# Fitting a minibinder to the RelE toxin

How do you cover a protein surface where greasy side chains sit among charges and exposed loop backbone? Burying the greasy parts is generally favorable, but every polar group that loses its water needs a new partner. That is the problem facing a 64-residue helical minibinder at this site on the addiction module toxin RelE.

Target sequence: MDLFRHEGIEKDFDVLKRFAAPRESLDAWERFFAFKGLRETPGIDQFPGFGSAKVYKGRVVPLKENVGKSKGYRVIFELREESSLSCRILVFSRHGIYHDEQDLIRLVKLRLKS

Starting binder: SMTPREKWIEYNRLARQLKKAKTPEKKLEPASKMYKIAMELDEDPHAAGALVEAVKAVSKILAQ

Predicted starting complex, target first:
Amino acid sequence: MDLFRHEGIEKDFDVLKRFAAPRESLDAWERFFAFKGLRETPGIDQFPGFGSAKVYKGRVVPLKENVGKSKGYRVIFELREESSLSCRILVFSRHGIYHDEQDLIRLVKLRLKS
Amino acid sequence: SMTPREKWIEYNRLARQLKKAKTPEKKLEPASKMYKIAMELDEDPHAAGALVEAVKAVSKILAQ
Repeated sequence: MDLFRHEGIEKDFDVLKRFAAPRESLDAWERFFAFKGLRETPGIDQFPGFGSAKVYKGRVVPLKENVGKSKGYRVIFELREESSLSCRILVFSRHGIYHDEQDLIRLVKLRLKS
Repeated sequence: SMTPREKWIEYNRLARQLKKAKTPEKKLEPASKMYKIAMELDEDPHAAGALVEAVKAVSKILAQ
């Protein structure tokens, strides 16, 4: 499976810089997801409400922190191919970063268009 | 569907299998299953630690 990061992911790392190892944690998740795929990767749910776009939300384990699954990172990605050949990593975030889910949804919509 | 106790028993069985495995190819399946089980466990200090350890093990294997 081919993974591509939206250019905005670098800005997301800046937002997350107060946490330990956000880049390394996403790298580890992407390596597993690229190898095992959507069905075999734990912690992924559909993220509805984006029309014909197939958007998902995944839980990413913070590698340098000892926190539970609910307080770790979140990755939002788009499945670009029907056969799961290509995914685009849209947003990388953390529990509690966005005031409400609508701000996250707006960011996802913005990045889907670019 | 497994109870929390059954999940810990299986997690520990897989951890022993992982320690016995001699090659990255033999390590991958038990480490991957440990990750899936740890993600299903309730949040407590032991489950959080198990989750991090499982992901680190998988990441190390896949980096080879």

All structures and outcomes here are computed predictions, unverified by experiment. Each variant is built on the best design so far, called the template, and compared with it.

## 1. p.Met39Asn and p.Ala63Arg

Met39, in binder helix 2, lies against target Pro42 and Lys69, its backbone hydrogen-bonded to the lysine. Ala63, in helix 3, grazes target Arg31. This variant is predicted to bind far more loosely than the template.

Asn39 keeps the hydrogen bond but stops packing against Lys69, while Arg63 brings positive charge beside Arg31. Repulsion is a plausible culprit, though the two effects cannot be separated.

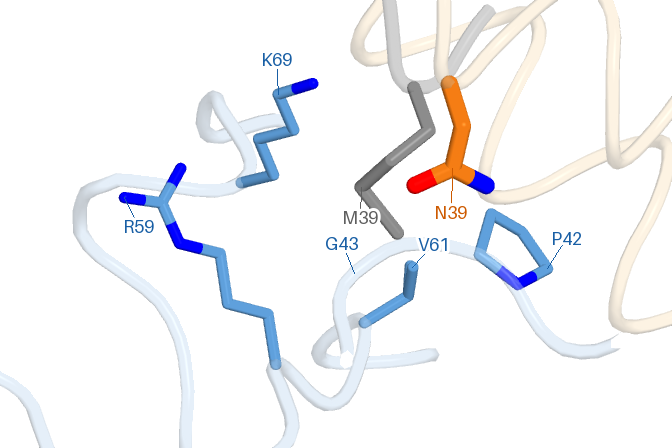
The p.Met39Asn site, with the old side chain gray, the new one orange, and target residues including Pro42 and Lys69 blue. Dashes in these pictures mark polar contacts in a single prediction; only those that persist from model to model count as bonds in the text.

## 2. p.Lys36Asp and p.Glu40Phe

In helix 2, binder Lys36 touches target Pro42 and forms a salt bridge with target Glu40. The binder's own Glu40 only brushes target Lys69. With both substitutions, it is expected to bind far less avidly.

Asp36 pairs with target Lys36 instead, and Phe40 meets Pro42. Helix 3 loses contacts with target Leu63 and Phe32, which may outweigh those gains.

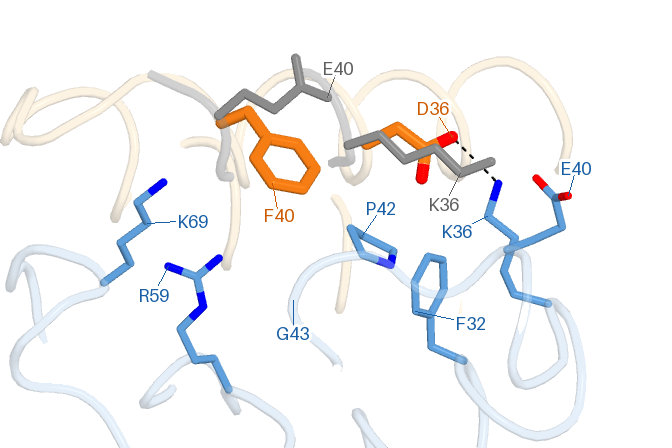
Substitutions p.Lys36Asp and p.Glu40Phe near target Lys36, Glu40, Pro42 and Lys69.

## 3. p.Ala48Leu

Ala48, in binder helix 3, rests on target Val67. Versus the template, p.Ala48Leu binds far worse in the prediction.

No reliable bound arrangement emerges, so there are no new contacts to inspect. Leucine may simply be too large to fit against this target loop.

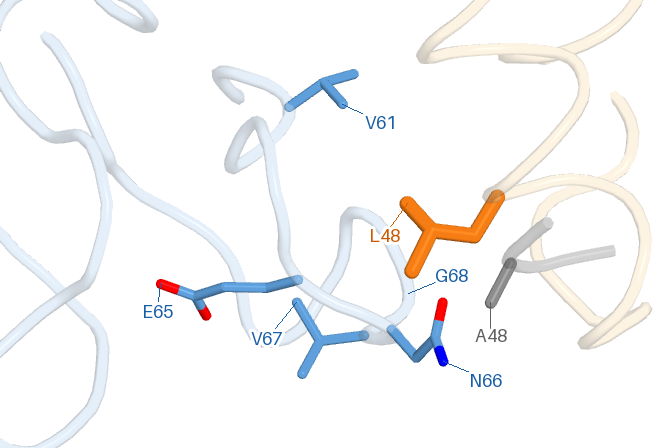
Substitution p.Ala48Leu beside target Asn66, Val67 and Gly68.

## 4. p.Tyr35Ala and p.Glu43Tyr

Tyr35, in binder helix 2, spans target Phe32 and Pro42. Glu43, in the following loop, touches target Gly68 and hydrogen-bonds to Lys69 and Ser70. The model predicts severely impaired binding.

The binder shifts, Ala35 reaches only Pro42, and Tyr43 finds no lasting partner. Lost aromatic packing, lost hydrogen bonds or both could be responsible.

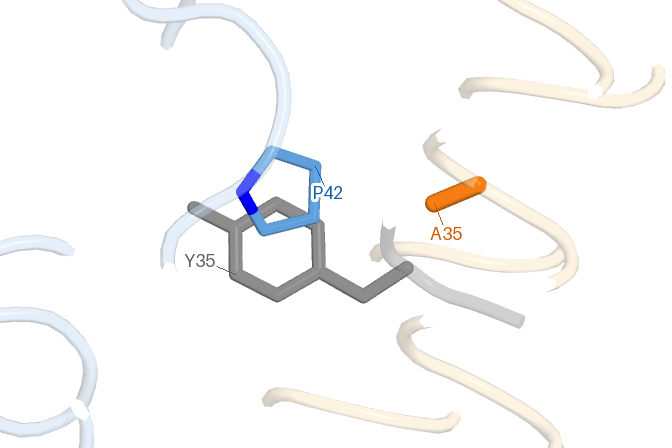
Substitution p.Tyr35Ala near target Pro42, with the old binder laid onto the new pose.

## 5. p.Ser59Glu

Ser59, in binder helix 3, hydrogen-bonds to target Arg31. Make it glutamate, and predicted binding goes up.

Glu59 forms a salt bridge with Arg31 and lies against both that residue and target Ala28. Its extra reach and complementary charge probably help. This variant becomes the template.

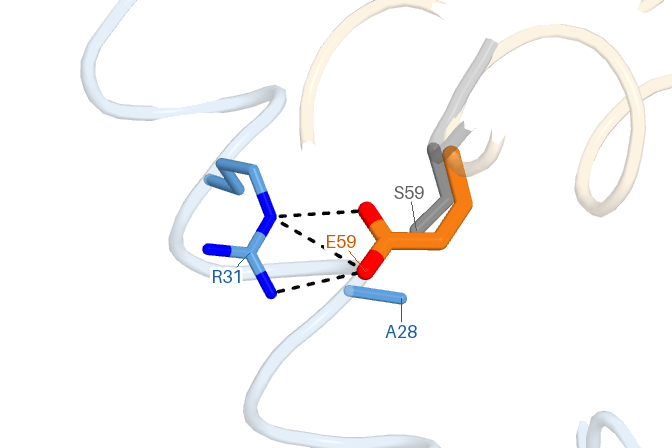
Substitution p.Ser59Glu with target Ala28 and Arg31.

## 6. p.Leu28Met

Leu28, in binder helix 2, leans on target Phe35. The calculation places p.Leu28Met about level with the template.

Met28 keeps that contact and also reaches target Lys36. Either hydrophobic side chain seems adequate for covering the ring, and leucine stays.

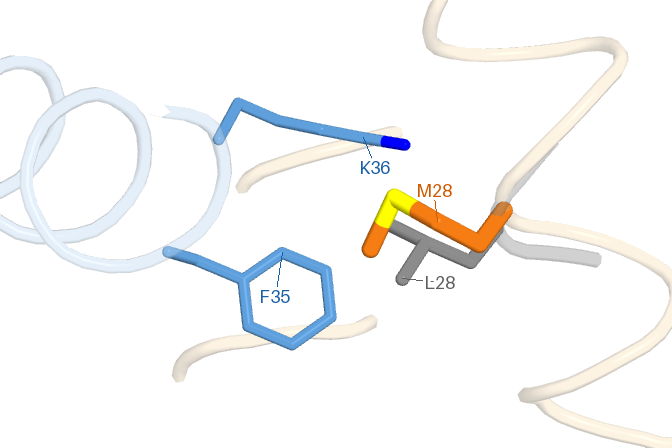
Substitution p.Leu28Met with target Phe35 and Lys36.

## 7. p.Met39Tyr and p.Val52Trp

Binder Met39 now touches target Pro42, Arg59 and Lys69, while Val52 in helix 3 skims the loop around target Leu63. The modelled complex is far looser than the template's.

Tyr39 adds contacts with target Gly43 and Val61, and Trp52 meets Ala28 and Leu63. However, the binder moves, and its Ser32 and Glu43 lose contacts with target Phe32, Gly68 and Ser70. One or both bulky rings may be forcing a poorer fit.

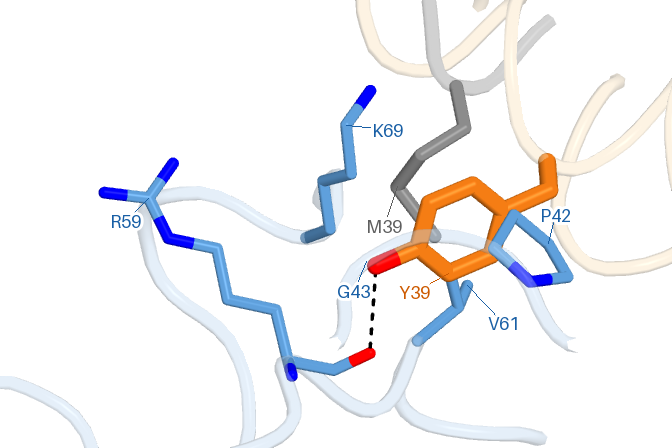
Substitution p.Met39Tyr among target Pro42, Gly43, Arg59, Val61 and Lys69.

## 8. p.Lys36Trp

In the current template, binder Lys36 makes only glancing contact with target Pro42. With tryptophan here, the binder is expected to bind less avidly.

Trp36 covers target Glu40, Thr41 and Pro42, but helix 3 loses its packing against target Arg31 and a hydrogen bond to Asn66. The local gain seems to come at a cost elsewhere.

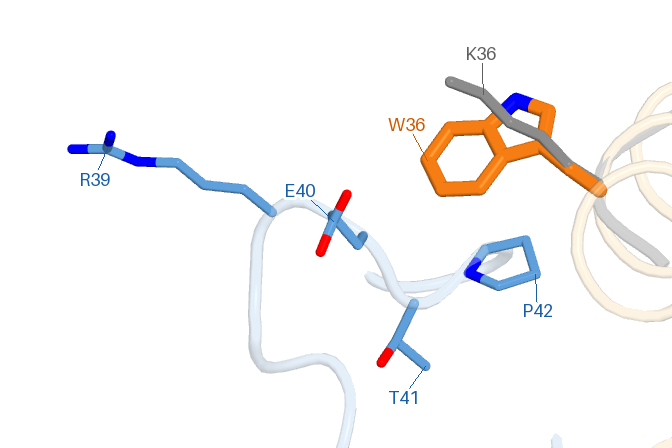
Substitution p.Lys36Trp beside target Glu40, Thr41 and Pro42.

## 9. p.Pro45Arg and p.Glu53Leu

In binder helix 3, Pro45 hardly reaches target Asn66, and Glu53 has no consistent target contact. Versus the template, this pair is predicted to bind better.

Arg45 lies along Asn66, hydrogen-bonding to it and to the backbone of target Glu65. Leu53 still has no steady partner. The binder resettles: its Asp42 forms a salt bridge with target Arg59 and its Leu51 meets target Ala28 and Phe32, while its Met39 lets go of target Lys69.

Arginine's long reach and hydrogen-bond donors suit an exposed loop, but neither substitution is tested alone. Both enter the template.

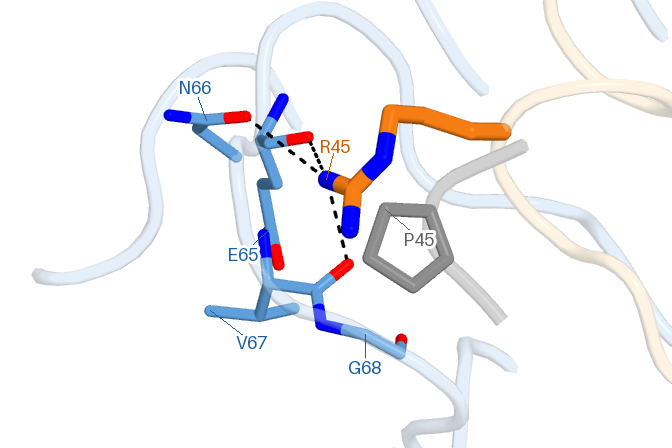
Substitution p.Pro45Arg near target Glu65 and Asn66, with the old binder laid onto the new pose.

## 10. p.Asp42Gly

Asp42, in the binder's loop, holds that new salt bridge to target Arg59. Swap in glycine, and computed binding essentially stays put.

Gly42 makes no stable target contact. The bridge may be worth little overall, as often happens when water competes for the charges. Asp42 is retained.

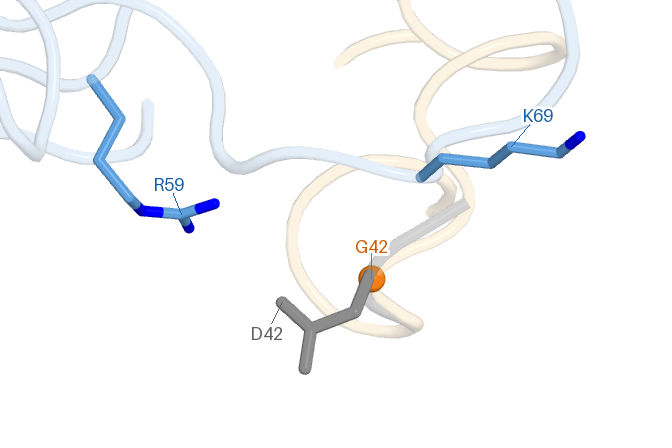
Substitution p.Asp42Gly with target Arg59 and Lys69.

## 11. p.Glu59Thr

Binder Glu59 lies against target Arg31 and pairs with its charge. The prediction puts threonine roughly level with the template.

Thr59 hydrogen-bonds to Arg31, as serine did, so a salt bridge appears dispensable in this template. The contacts do not explain why threonine matches glutamate when serine fell short earlier. Glu59 stays.

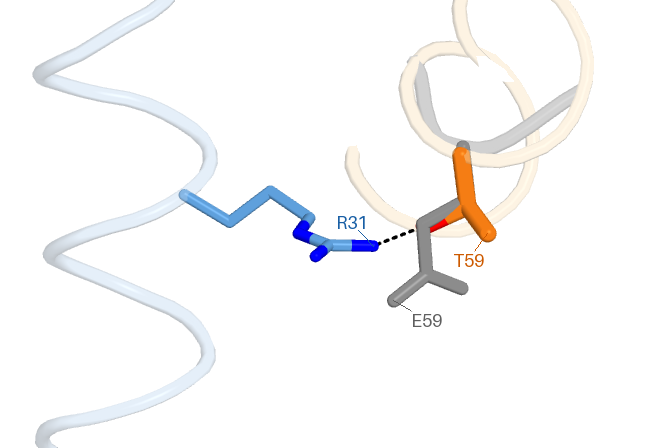
Substitution p.Glu59Thr with target Arg31.

## 12. p.Val52Leu

Binder Val52 now sits against target Leu63. The leucine variant is predicted to be on par with the template.

Leu52 touches the same residue, so its extra carbon apparently adds little. Valine is kept.

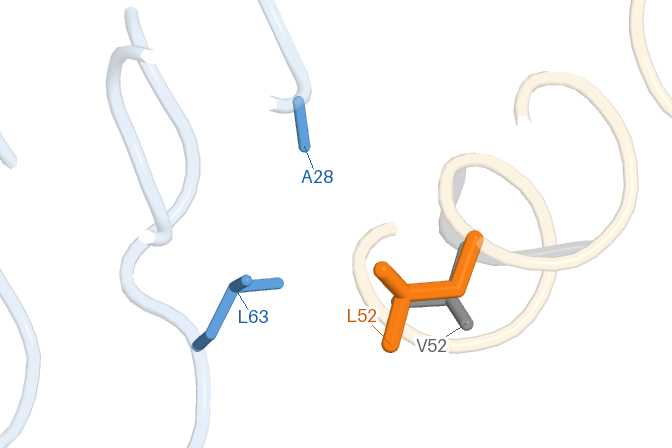
Substitution p.Val52Leu with target Ala28 and Leu63.

## 13. p.Met39Glu

Binder Met39 contacts target Pro42 and Arg59, with a backbone hydrogen bond to the latter. With glutamate, the binder is expected to bind about as avidly.

Glu39 keeps only the Pro42 contact and forms no salt bridge with Arg59. This again suggests that contacts with that arginine contribute little. The template is unchanged.

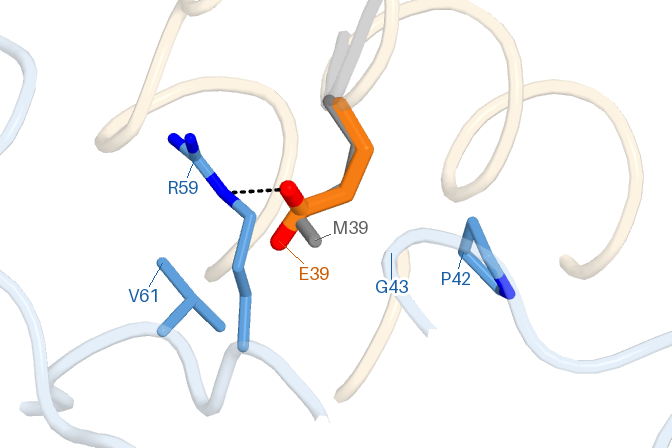
Substitution p.Met39Glu near target Pro42 and Arg59.

## 14. p.Met39Gln

The same binder methionine, against target Pro42 and Arg59, becomes glutamine. In the model, this variant binds about equally well.

Gln39 touches both residues and hydrogen-bonds to the Pro42 backbone. Flexible side chains of similar length seem interchangeable here, and Met39 remains.

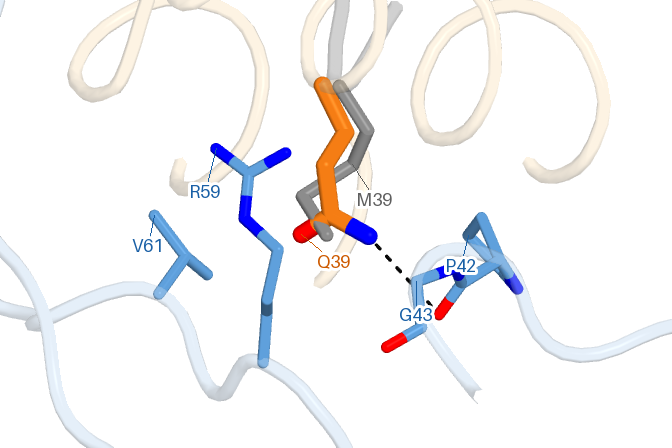
Substitution p.Met39Gln near target Pro42 and Arg59.

## 15. p.Ser32Ala

Ser32, in binder helix 2, abuts target Phe32. The model predicts essentially unaltered binding.

Ala32 preserves the contact, suggesting that the hydroxyl is unnecessary. The template keeps serine.

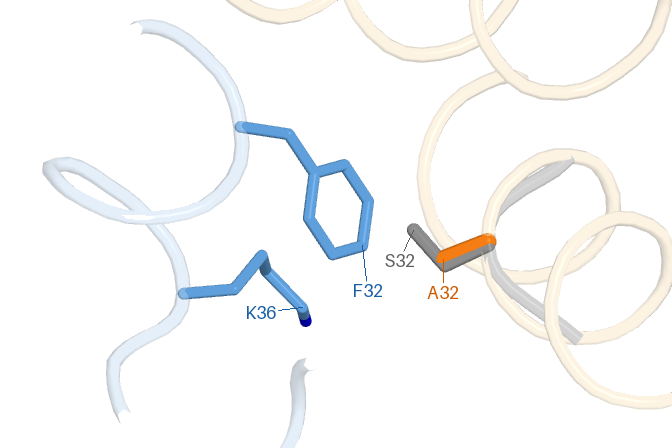
Substitution p.Ser32Ala with target Phe32 and Lys36.

## 16. p.Asp44Glu

Asp44, at the start of binder helix 3, lightly brushes target Val61, Pro62 and Ser70. Lengthen it to glutamate, and predicted binding hardly moves.

Glu44 hydrogen-bonds to the backbone of target Gly72, perhaps merely replacing a bond to water. It is not carried forward.

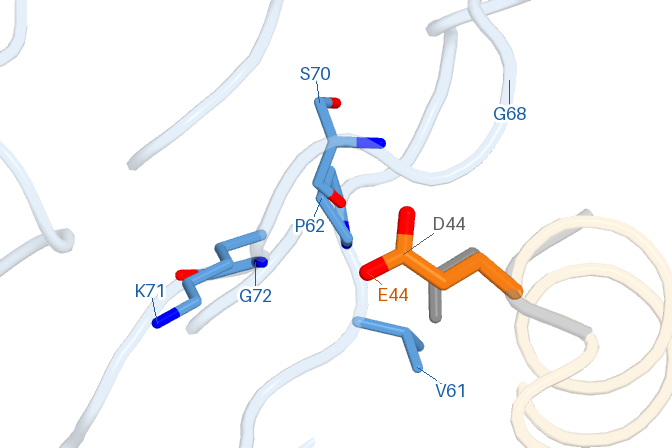
Substitution p.Asp44Glu near target Val61, Pro62, Ser70 and Gly72.

## What this target wants

The best design is variant 9, carrying p.Pro45Arg, p.Glu53Leu and the inherited p.Ser59Glu. It is predicted to bind far better than the starting binder, with a confidently modelled interface.

Final binder: SMTPREKWIEYNRLARQLKKAKTPEKKLEPASKMYKIAMELDEDRHAAGALVLAVKAVEKILAQ

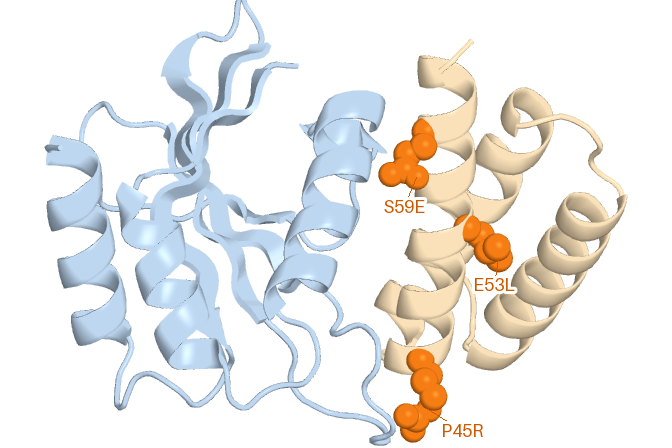
The final complex, with the target pale blue, the binder pale orange and side chains that differ from the start as orange spheres.

The predictions favor a largely hydrophobic face against the target's helix. Binder Leu28, Val58, Ile61 and Leu62 surround target Phe35, while binder Ser32, Tyr35, Leu51 and Ala54 cover target Phe32. Binder Tyr35, Lys36 and Met39 meet target Pro42. Around this core, the favored design offers polar partners: glutamate or threonine at position 59 for target Arg31, and Arg45, tested only alongside Leu53, for target Glu65 and Asn66.

Several binder positions allow a choice: leucine or methionine at 28, serine or alanine at 32, methionine, glutamine or glutamate at 39, and valine or leucine at 52.

The predictions argue against leucine at binder position 48 and tryptophan at 36. Evidence from paired substitutions also cautions against positive charge beside target Arg31, Asp36 with Phe40 in the binder, large rings at 39 and 52, and giving up Tyr35 and Glu43 together. In these models, added bulk often creates local contacts at the expense of the overall fit.